Mutating a minibinder against molybdopterin molybdenumtransferase

The target is molybdopterin molybdenumtransferase from an Actinomycetota bacterium.

Target sequence, possibly a single domain: MIKNLFRIKIQAKAAQDYKHREGRTDFIRVVLEKTDSGYYFKPTGMQGSGILTSMAEADGLAVFPEDTSTIYKEETVDIYLLRQ

Starting binder sequence: MSLIEKFLSLIFMSIEEVTVDENGNFIFRQKGGDTYTLILDISDPDDAGITLEDKNKTHRMPMSVEEAKEEMKKAAEIFKDEYGVEPSYIKYN

Nothing here is measured in a lab: every structure and every effect is a computed prediction.

1. Q: Do the binder mutations Leu10Trp, Phe28Ile, Asp47Gln and Glu67Asp cost anything in binding? A: Yes, predicted binding falls, so the starting design remains the parent sequence, the best so far and the basis of the next trial. Trp10 keeps target Arg7 and Tyr80 but trades target Phe27 for Leu61 and Leu82. Neutral Gln47 loses the salt bridges to target Arg21 and Arg24, a plausible cost, while Asp67 still pairs with target Arg29.

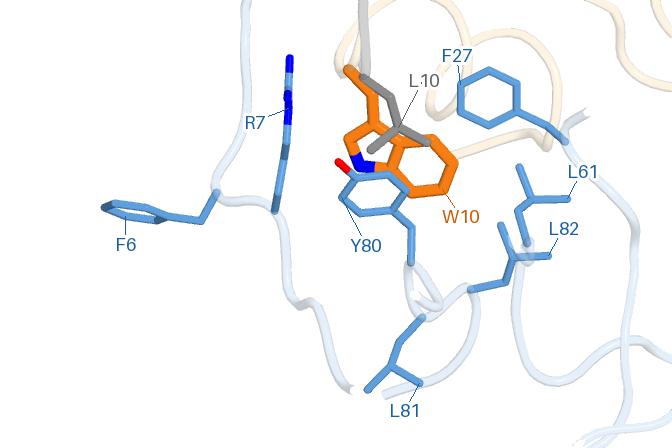
Leu10Trp, with the old side chain gray, the new one orange, and target residues including Arg7, Phe27 and Tyr80 blue. Each close-up shows one of several predicted models, with close polar atoms joined by dashes; the text follows the consensus of the predictions, so the two can differ.

2. Q: Good or bad for binding: Leu3Tyr, Leu8His, Leu10Gln and His59Gln? A: Very bad, by prediction. His8 lets go of target Ile2, and Gln10 gives up the leucine's packing against target Arg7, Phe27 and Tyr80. Tyr3 reaches more of the target, but the binder shifts and its Glu82 leaves target Met1. Replacing two interface leucines with polar residues probably outweighs anything the tyrosine adds.

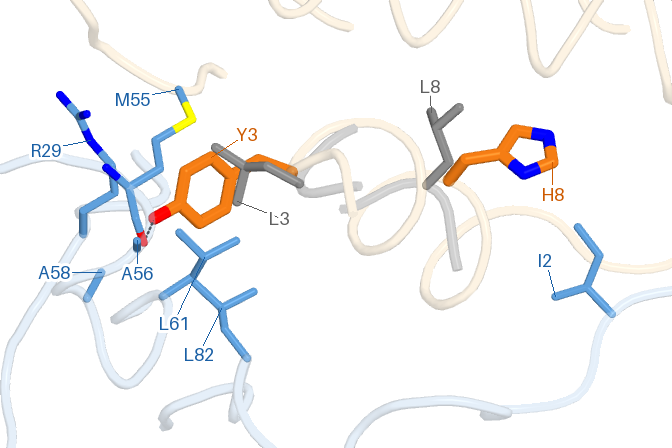
Leu3Tyr and Leu8His, with target Ile2, Arg29, Met55 and Leu82.

3. Q: Do Ile11Glu, Asp47Asn, Thr58Ser and Phe79Leu improve complementarity with the target? A: No, modelled binding worsens sharply. Asn47 is about the size of the loop aspartate but lacks its charge, and the salt bridges to target Arg21 and Arg24 disappear. Ser58 preserves the backbone pairing with target Thr25. New salt bridges elsewhere, including binder Asp41 to target Arg24, do not rescue the design.

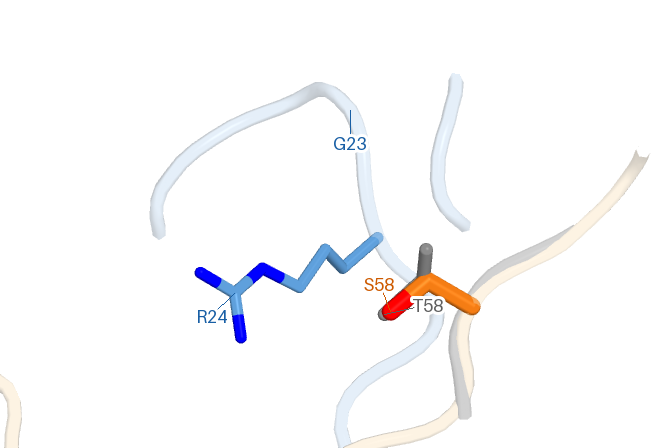
Thr58Ser, with target Gly23 and Arg24.

4. Q: What is the net effect of giving the parent sequence Ile11Val, Pro62Gln, Phe79Thr and Glu82Ser? A: A net loss in predicted binding. In binder strand 5, Pro62 rests against target Asp26 and Ile28, whereas glutamine keeps only Ile28. In helix 2, the short Ser82 loses the glutamate's packing and hydrogen bond with target Met1. Either change could contribute.

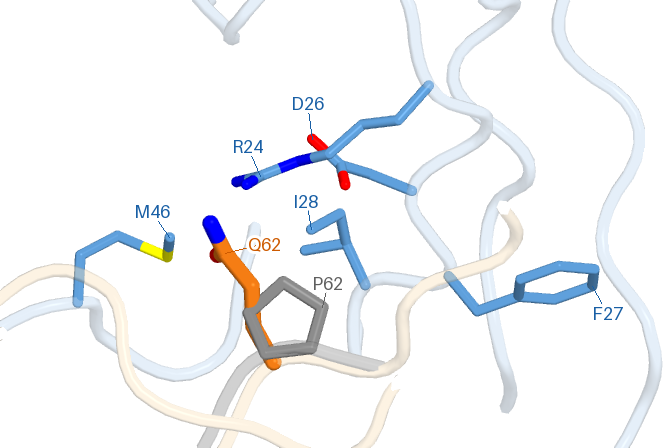
Pro62Gln, with target Asp26, Phe27 and Ile28.

5. Q: Is there a binding cost to Leu3Ala, Lys6His, Leu10Lys and Glu67Lys? A: Yes, a large predicted one. The binder cannot be placed reliably, so only the old contacts offer clues. Lys10 puts a charge where leucine lies against target Phe27 and Tyr80, and Lys67 turns the partner of target Arg29 positive. Both seem poor chemical matches.

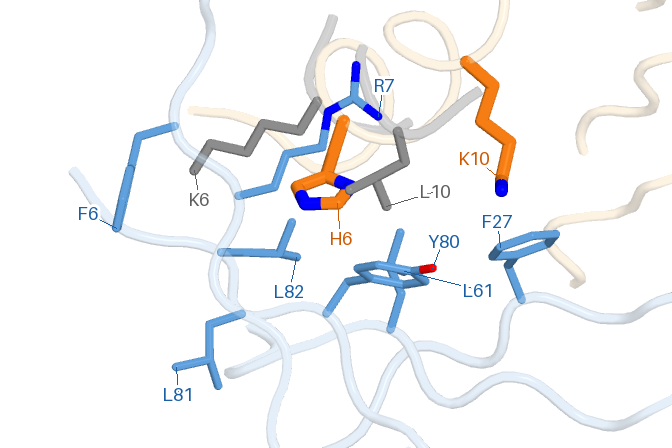
Lys6His and Leu10Lys, with target Arg7, Phe27, Tyr80 and Leu82.

6. Q: Are His59Tyr, Ile78Glu, Asp81Glu and Tyr92Phe good or bad for binding? A: Good, the prediction says, and all four join the parent sequence. In strand 5, the larger ring of Tyr59 keeps the histidine's contact with target Phe27 and adds target Thr25. Elsewhere, binder Ser9 gains a backbone hydrogen bond to target Arg7, and binder Tyr83 meets target Met1. The other three mutated residues make no lasting contact, so Tyr59 is the likeliest contributor, though the trial does not isolate it.

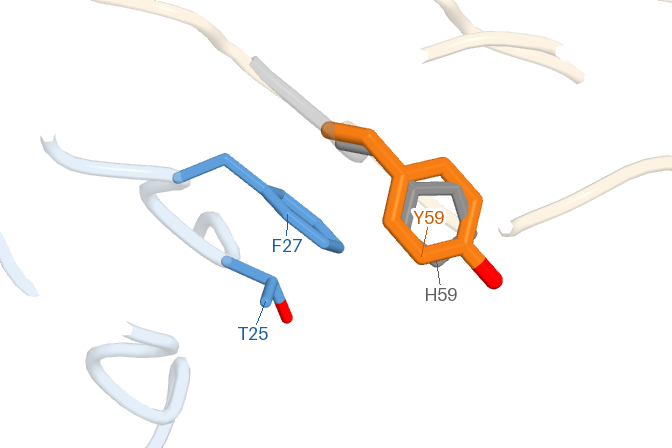
His59Tyr, with target Thr25 and Phe27.

7. Q: Do Lys6Ile, Phe28Leu, Asp47Glu and Tyr83Val make the interface more complementary? A: No, computed binding worsens. Ile6 cannot make the lysine's hydrogen bond to the backbone of target Leu82. Leu28 and Val83, both smaller than the rings they replace, lose their contacts with target Ile2, and Val83 only grazes target Met1. Glu47 keeps both salt bridges, so the visible losses lie elsewhere.

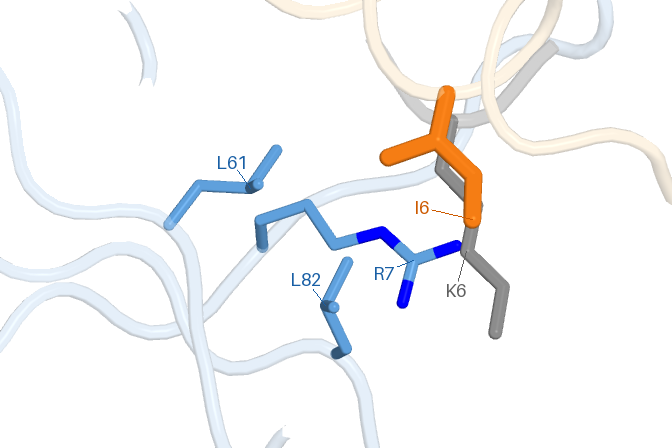
Lys6Ile, with target Arg7, Leu61 and Leu82.

8. Q: What is the net effect of Phe7Val, Phe28His, Arg60Gln and Glu82Gln? A: A net loss in expected binding. Gln60 looks sensible, replacing a positive charge beside target Arg24 with a hydrogen bond, and Val7 still touches target Phe27. However, His28 loses target Ile2, Gln82 loses target Met1, and binder Leu10 and Met61 come off target Phe27 and Leu61, respectively. The lost packing may mask any benefit at position 60.

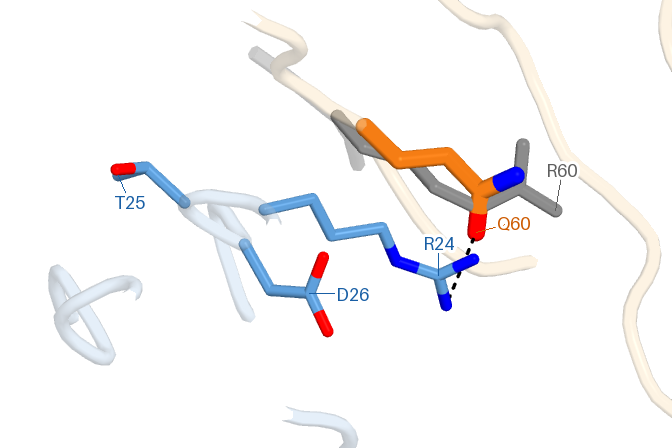
Arg60Gln, with target Arg24, Thr25 and Asp26.

9. Q: Do Phe7Tyr, Lys57Asn, Thr58Ser and Tyr83Phe cost us any binding? A: Yes, predicted binding drops steeply. Asn57 loses the lysine's salt bridge to target Glu66. Ser58 keeps its backbone pairing but no longer leans on target Arg24, while Tyr7 stays on target Phe27. Phe83, lacking the hydroxyl, loses the hydrogen bond to the backbone of target Ile2 and the packing with target Met1. Modest chemical changes appear to add up.

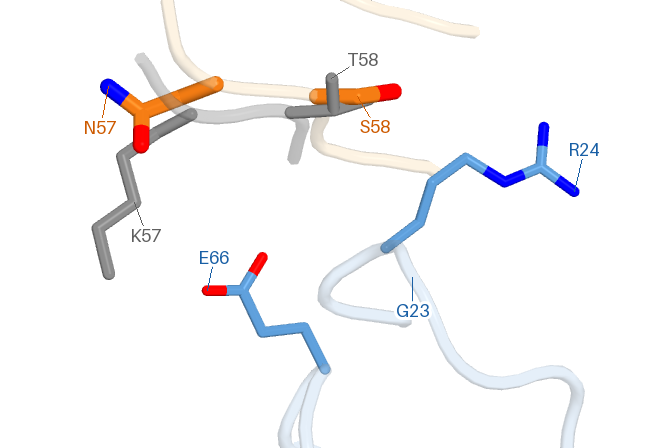
Thr58Ser and Lys57Asn, with target Gly23, Arg24 and Glu66.

10. Q: Good or bad for binding: Leu3Glu, Phe12Tyr, Glu67Asn and Phe92Asn? A: Bad, by a wide predicted margin. Asn67 gives up the salt bridge to target Arg29, and Glu3 takes it over, abandoning the leucine's contact with target Leu82. Binder Lys6 and Ser9 also lose their hydrogen bonds to the target. Supplying the acid from helix 1 seems to come at the expense of that helix's own contacts.

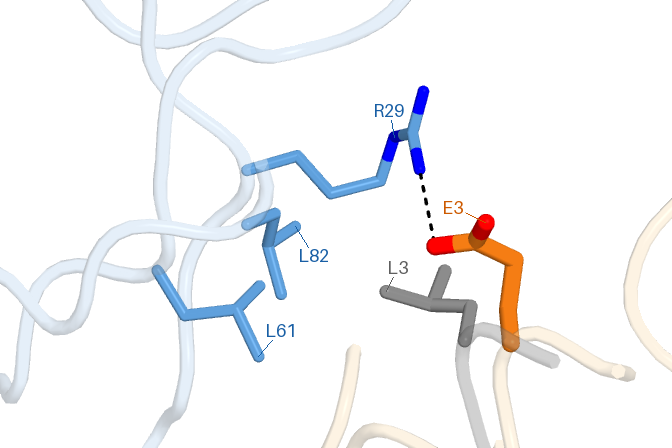
Leu3Glu, with target Arg29, Leu61 and Leu82.

11. Q: Do Leu10Arg, Asp47Trp, Lys57Ala and Glu82His improve the fit to the target? A: No, modelled binding is far worse, and no dependable arrangement of the complex emerges. Judging from the parent sequence, Arg10 brings a charge to a largely hydrophobic site beside target Arg7. Trp47 and Ala57 also remove the charged partners of target Arg21, Arg24 and Glu66.

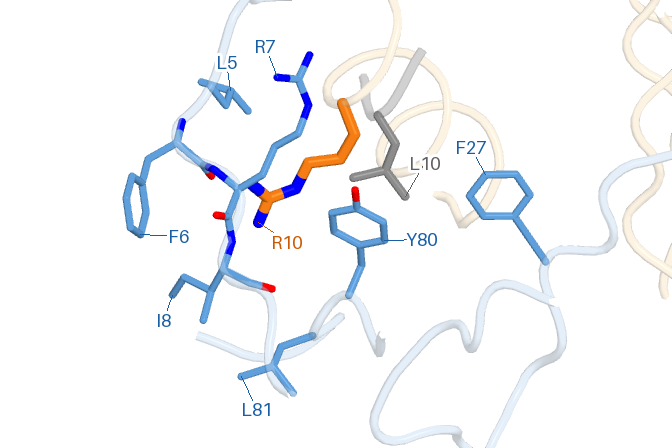
Leu10Arg, laid onto the earlier design's pose, with target Arg7, Phe27 and Tyr80.

12. Q: What is the net result when the parent sequence takes Glu5Phe, Ile15Val, Glu82Asn and Tyr83Leu? A: A loss in computed binding. Phe5, Val15 and Leu83 all pack against target Ile2, but leucine cannot make the tyrosine's hydrogen bond, and Asn82 only brushes target Met1. Helix 1 gains contact with target Phe6 while losing contacts with target Arg7. The extra hydrophobic packing apparently does not repay these losses.

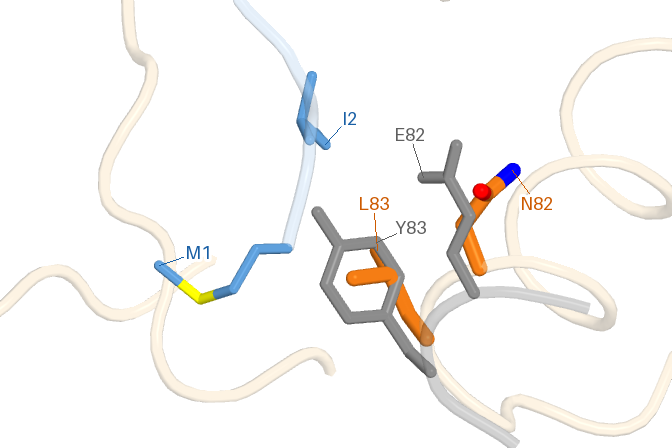
Tyr83Leu and Glu82Asn, with target Met1 and Ile2.

13. Q: Is any binding given up with Glu5Lys, Ile15Pro, Asp47Asn and Pro62Arg? A: Yes, a great deal, by prediction. Asn47 touches target Arg21 but, as in trial 3, forms neither salt bridge. Arg62 keeps target Ile28 and gains a backbone hydrogen bond to target Arg29, but leaves target Asp26. Removing two acids and adding two bases probably suits this arginine-rich surface poorly.

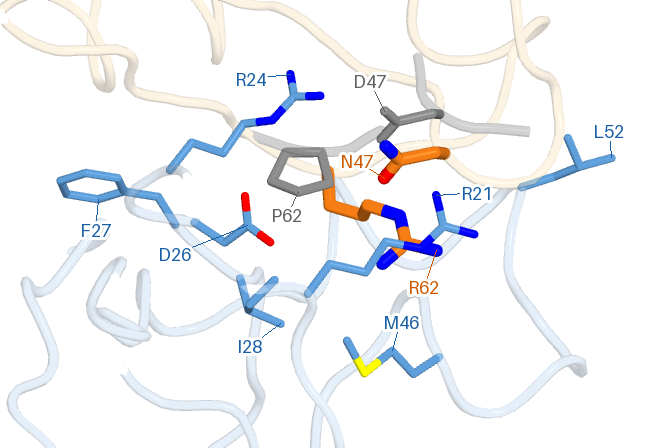
Pro62Arg and Asp47Asn, with target Arg21, Arg24, Asp26 and Ile28.

14. Q: Are Leu3Phe, Glu5Lys, Phe7Trp and Leu10Phe good or bad for binding? A: Bad, as modelled. Phe3 keeps target Leu82, and Trp7 reaches target Leu61 as well as Phe27. Phe10, much like tryptophan in trial 1, keeps target Tyr80 but leaves Phe27 for Leu61 and Leu82, and it also loses target Arg7. This suggests that shape matters along helix 1 as well as hydrophobicity.

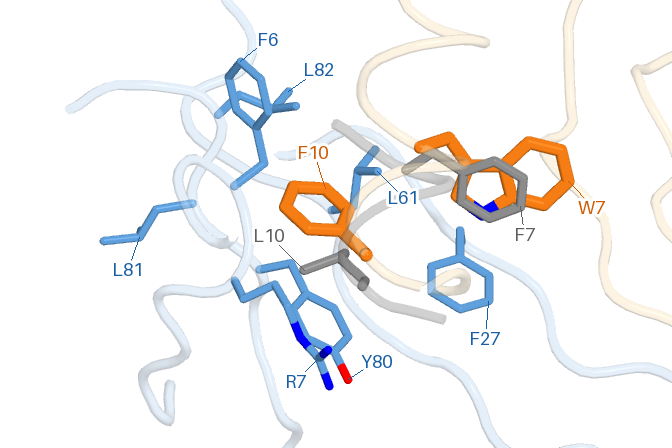
Leu10Phe and Phe7Trp, with target Phe27, Leu61, Tyr80 and Leu82.

15. Q: Does complementarity improve with Met13Phe, Met61Phe, Glu82Met and Tyr83Arg? A: No, expected binding worsens greatly. Phe61 keeps target Leu61 and adds target Phe27, but the binder moves and its Leu10 loses that same Phe27, perhaps crowded out. Met82 and Arg83 make no stable contact, releasing the hold these positions have on target Met1 and Ile2.

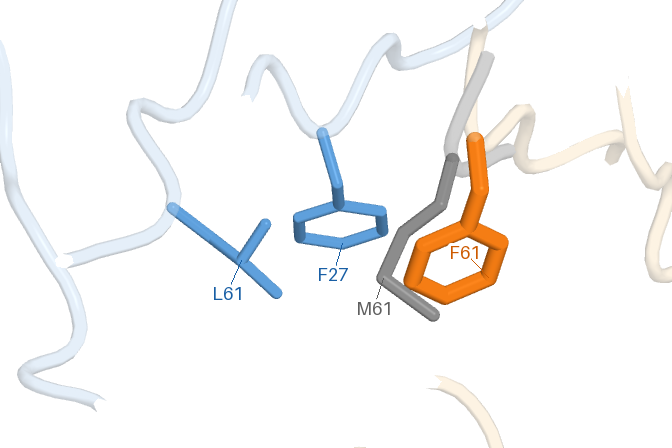
Met61Phe, with target Phe27 and Leu61.

16. Q: What is the net effect on binding of Phe7Ile, Leu10Glu, Pro62Glu and Glu67Asp? A: A large predicted loss, with the binder's placement too uncertain to read contacts from. In the parent sequence, Leu10 lies against target Phe27 and Tyr80, and Pro62 against target Asp26 and Ile28. Glutamates would plausibly bury a charge at the first site and face another acid at the second.

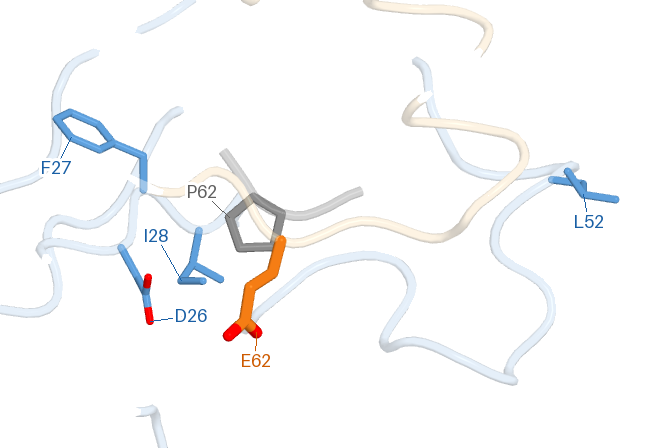
Pro62Glu, with target Asp26, Phe27 and Ile28.

17. Q: Do Ile15Val, Thr35Ile, Arg60His and Glu70Arg cost anything in binding? A: No, predicted binding improves, and all four enter the parent sequence. His60 keeps the packing against target Arg24 and the backbone hydrogen bonds to target Thr25 and Phe27. Being mostly neutral, it probably relieves the repulsion between binder Arg60 and target Arg24. Binder Pro62 trades contact with target Asp26 for a backbone hydrogen bond to target Arg29. Val15 and Arg70 only skim the target and Ile35 has no stable contact, but their share of the gain cannot be separated out.

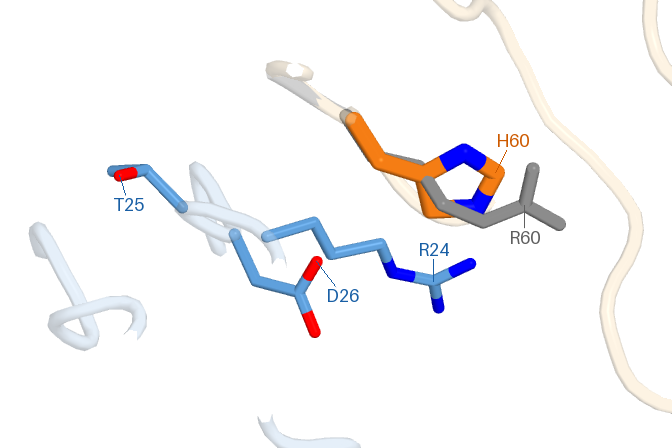
Arg60His, with target Arg24, Thr25 and Asp26.

18. Q: Good or bad for binding: Phe7Trp, Leu10Glu, Asp47Gln and Glu67Arg? A: Very bad, as computed. Glu10 keeps target Tyr80 but loses target Phe27. Gln47 offers only packing and a hydrogen bond in place of two salt bridges, and Arg67 sets a positive charge beside target Arg29, the glutamate's former partner. These changes probably swamp Trp7's added contact with target Leu61.

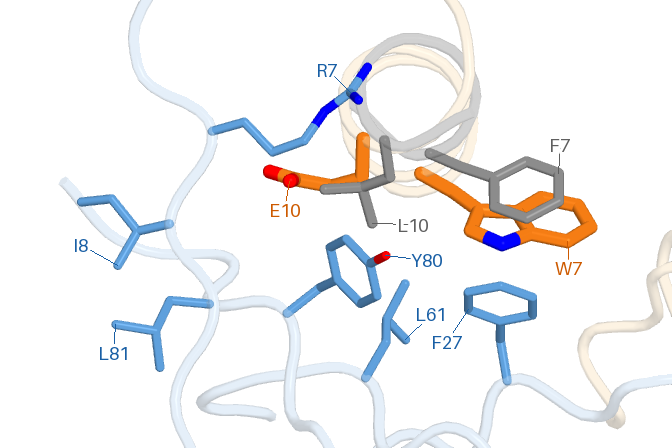
Leu10Glu and Phe7Trp, with target Phe27, Leu61 and Tyr80.

19. Q: Do Glu5Asp, Phe28Trp, Asp47Glu and Phe79Ser improve complementarity at the interface? A: No, predicted binding is much worse. Glu47 keeps both salt bridges and Trp28 still meets target Ile2, although binder Tyr83 loses its packing and hydrogen bond there. The contacts hardly explain so large a drop. Changing side-chain size at binder positions 28 and 79 might disturb the binder's own packing.

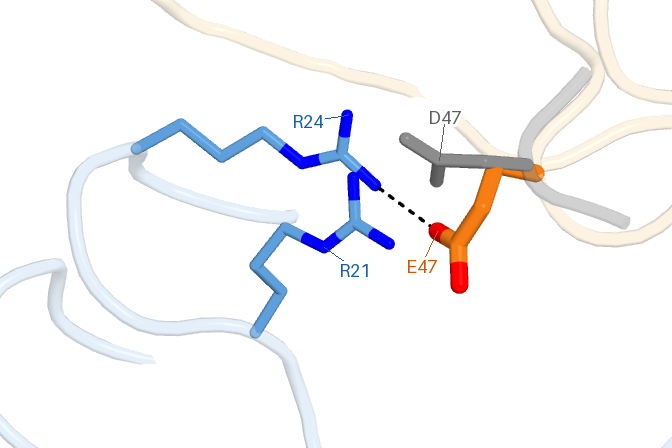
Asp47Glu, with target Arg21 and Arg24.

The best design overall comes from trial 17 and carries Ile15Val, Thr35Ile, His59Tyr, Arg60His, Glu70Arg, Ile78Glu, Asp81Glu and Tyr92Phe. It is predicted to bind better than the start, and its interface is modelled with confidence.

Final binder sequence: MSLIEKFLSLIFMSVEEVTVDENGNFIFRQKGGDIYTLILDISDPDDAGITLEDKNKTYHMPMSVEEAKREMKKAAEEFKEEYGVEPSYIKFN

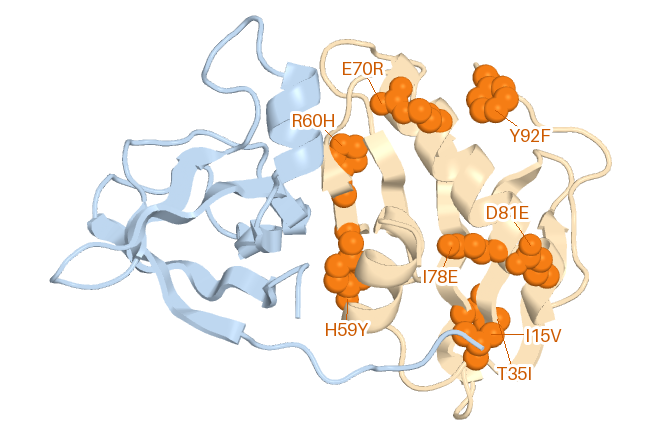
The whole final complex, with the target pale blue, the binder pale orange, and side chains that differ from the start as orange spheres.

Because every trial combines mutations, what this target wants at any one position is an inference. The predictions favor a binder strand, positions 58 to 62, that pairs its backbone with target Thr25 and Phe27. Its preferred side chains are threonine at 58, tyrosine at 59, a mostly neutral histidine at 60 beside target Arg24, flexible methionine at 61 and compact proline at 62.

In binder helix 1, they favor hydrophobic Leu3, Phe7, Leu10 and Ile11 over the patch formed by target Phe27, Tyr80 and Leu82, with binder Lys6 alongside. They also favor acids opposite the target's arginines: binder Asp47 for Arg21 and Arg24, and binder Glu67 for Arg29. Target Met1 and Ile2 are best held by binder Leu8, Phe12 and Phe28, together with Glu82 and Tyr83, which both pack and hydrogen-bond to the target backbone.

The predictions disfavor designs with a charged, polar or aromatic residue at binder position 10, a neutral residue at 47, a positive charge at 67, or a replacement for Glu82 or Tyr83. Variants that gain new contacts while giving up these established ones are consistently predicted to bind less well.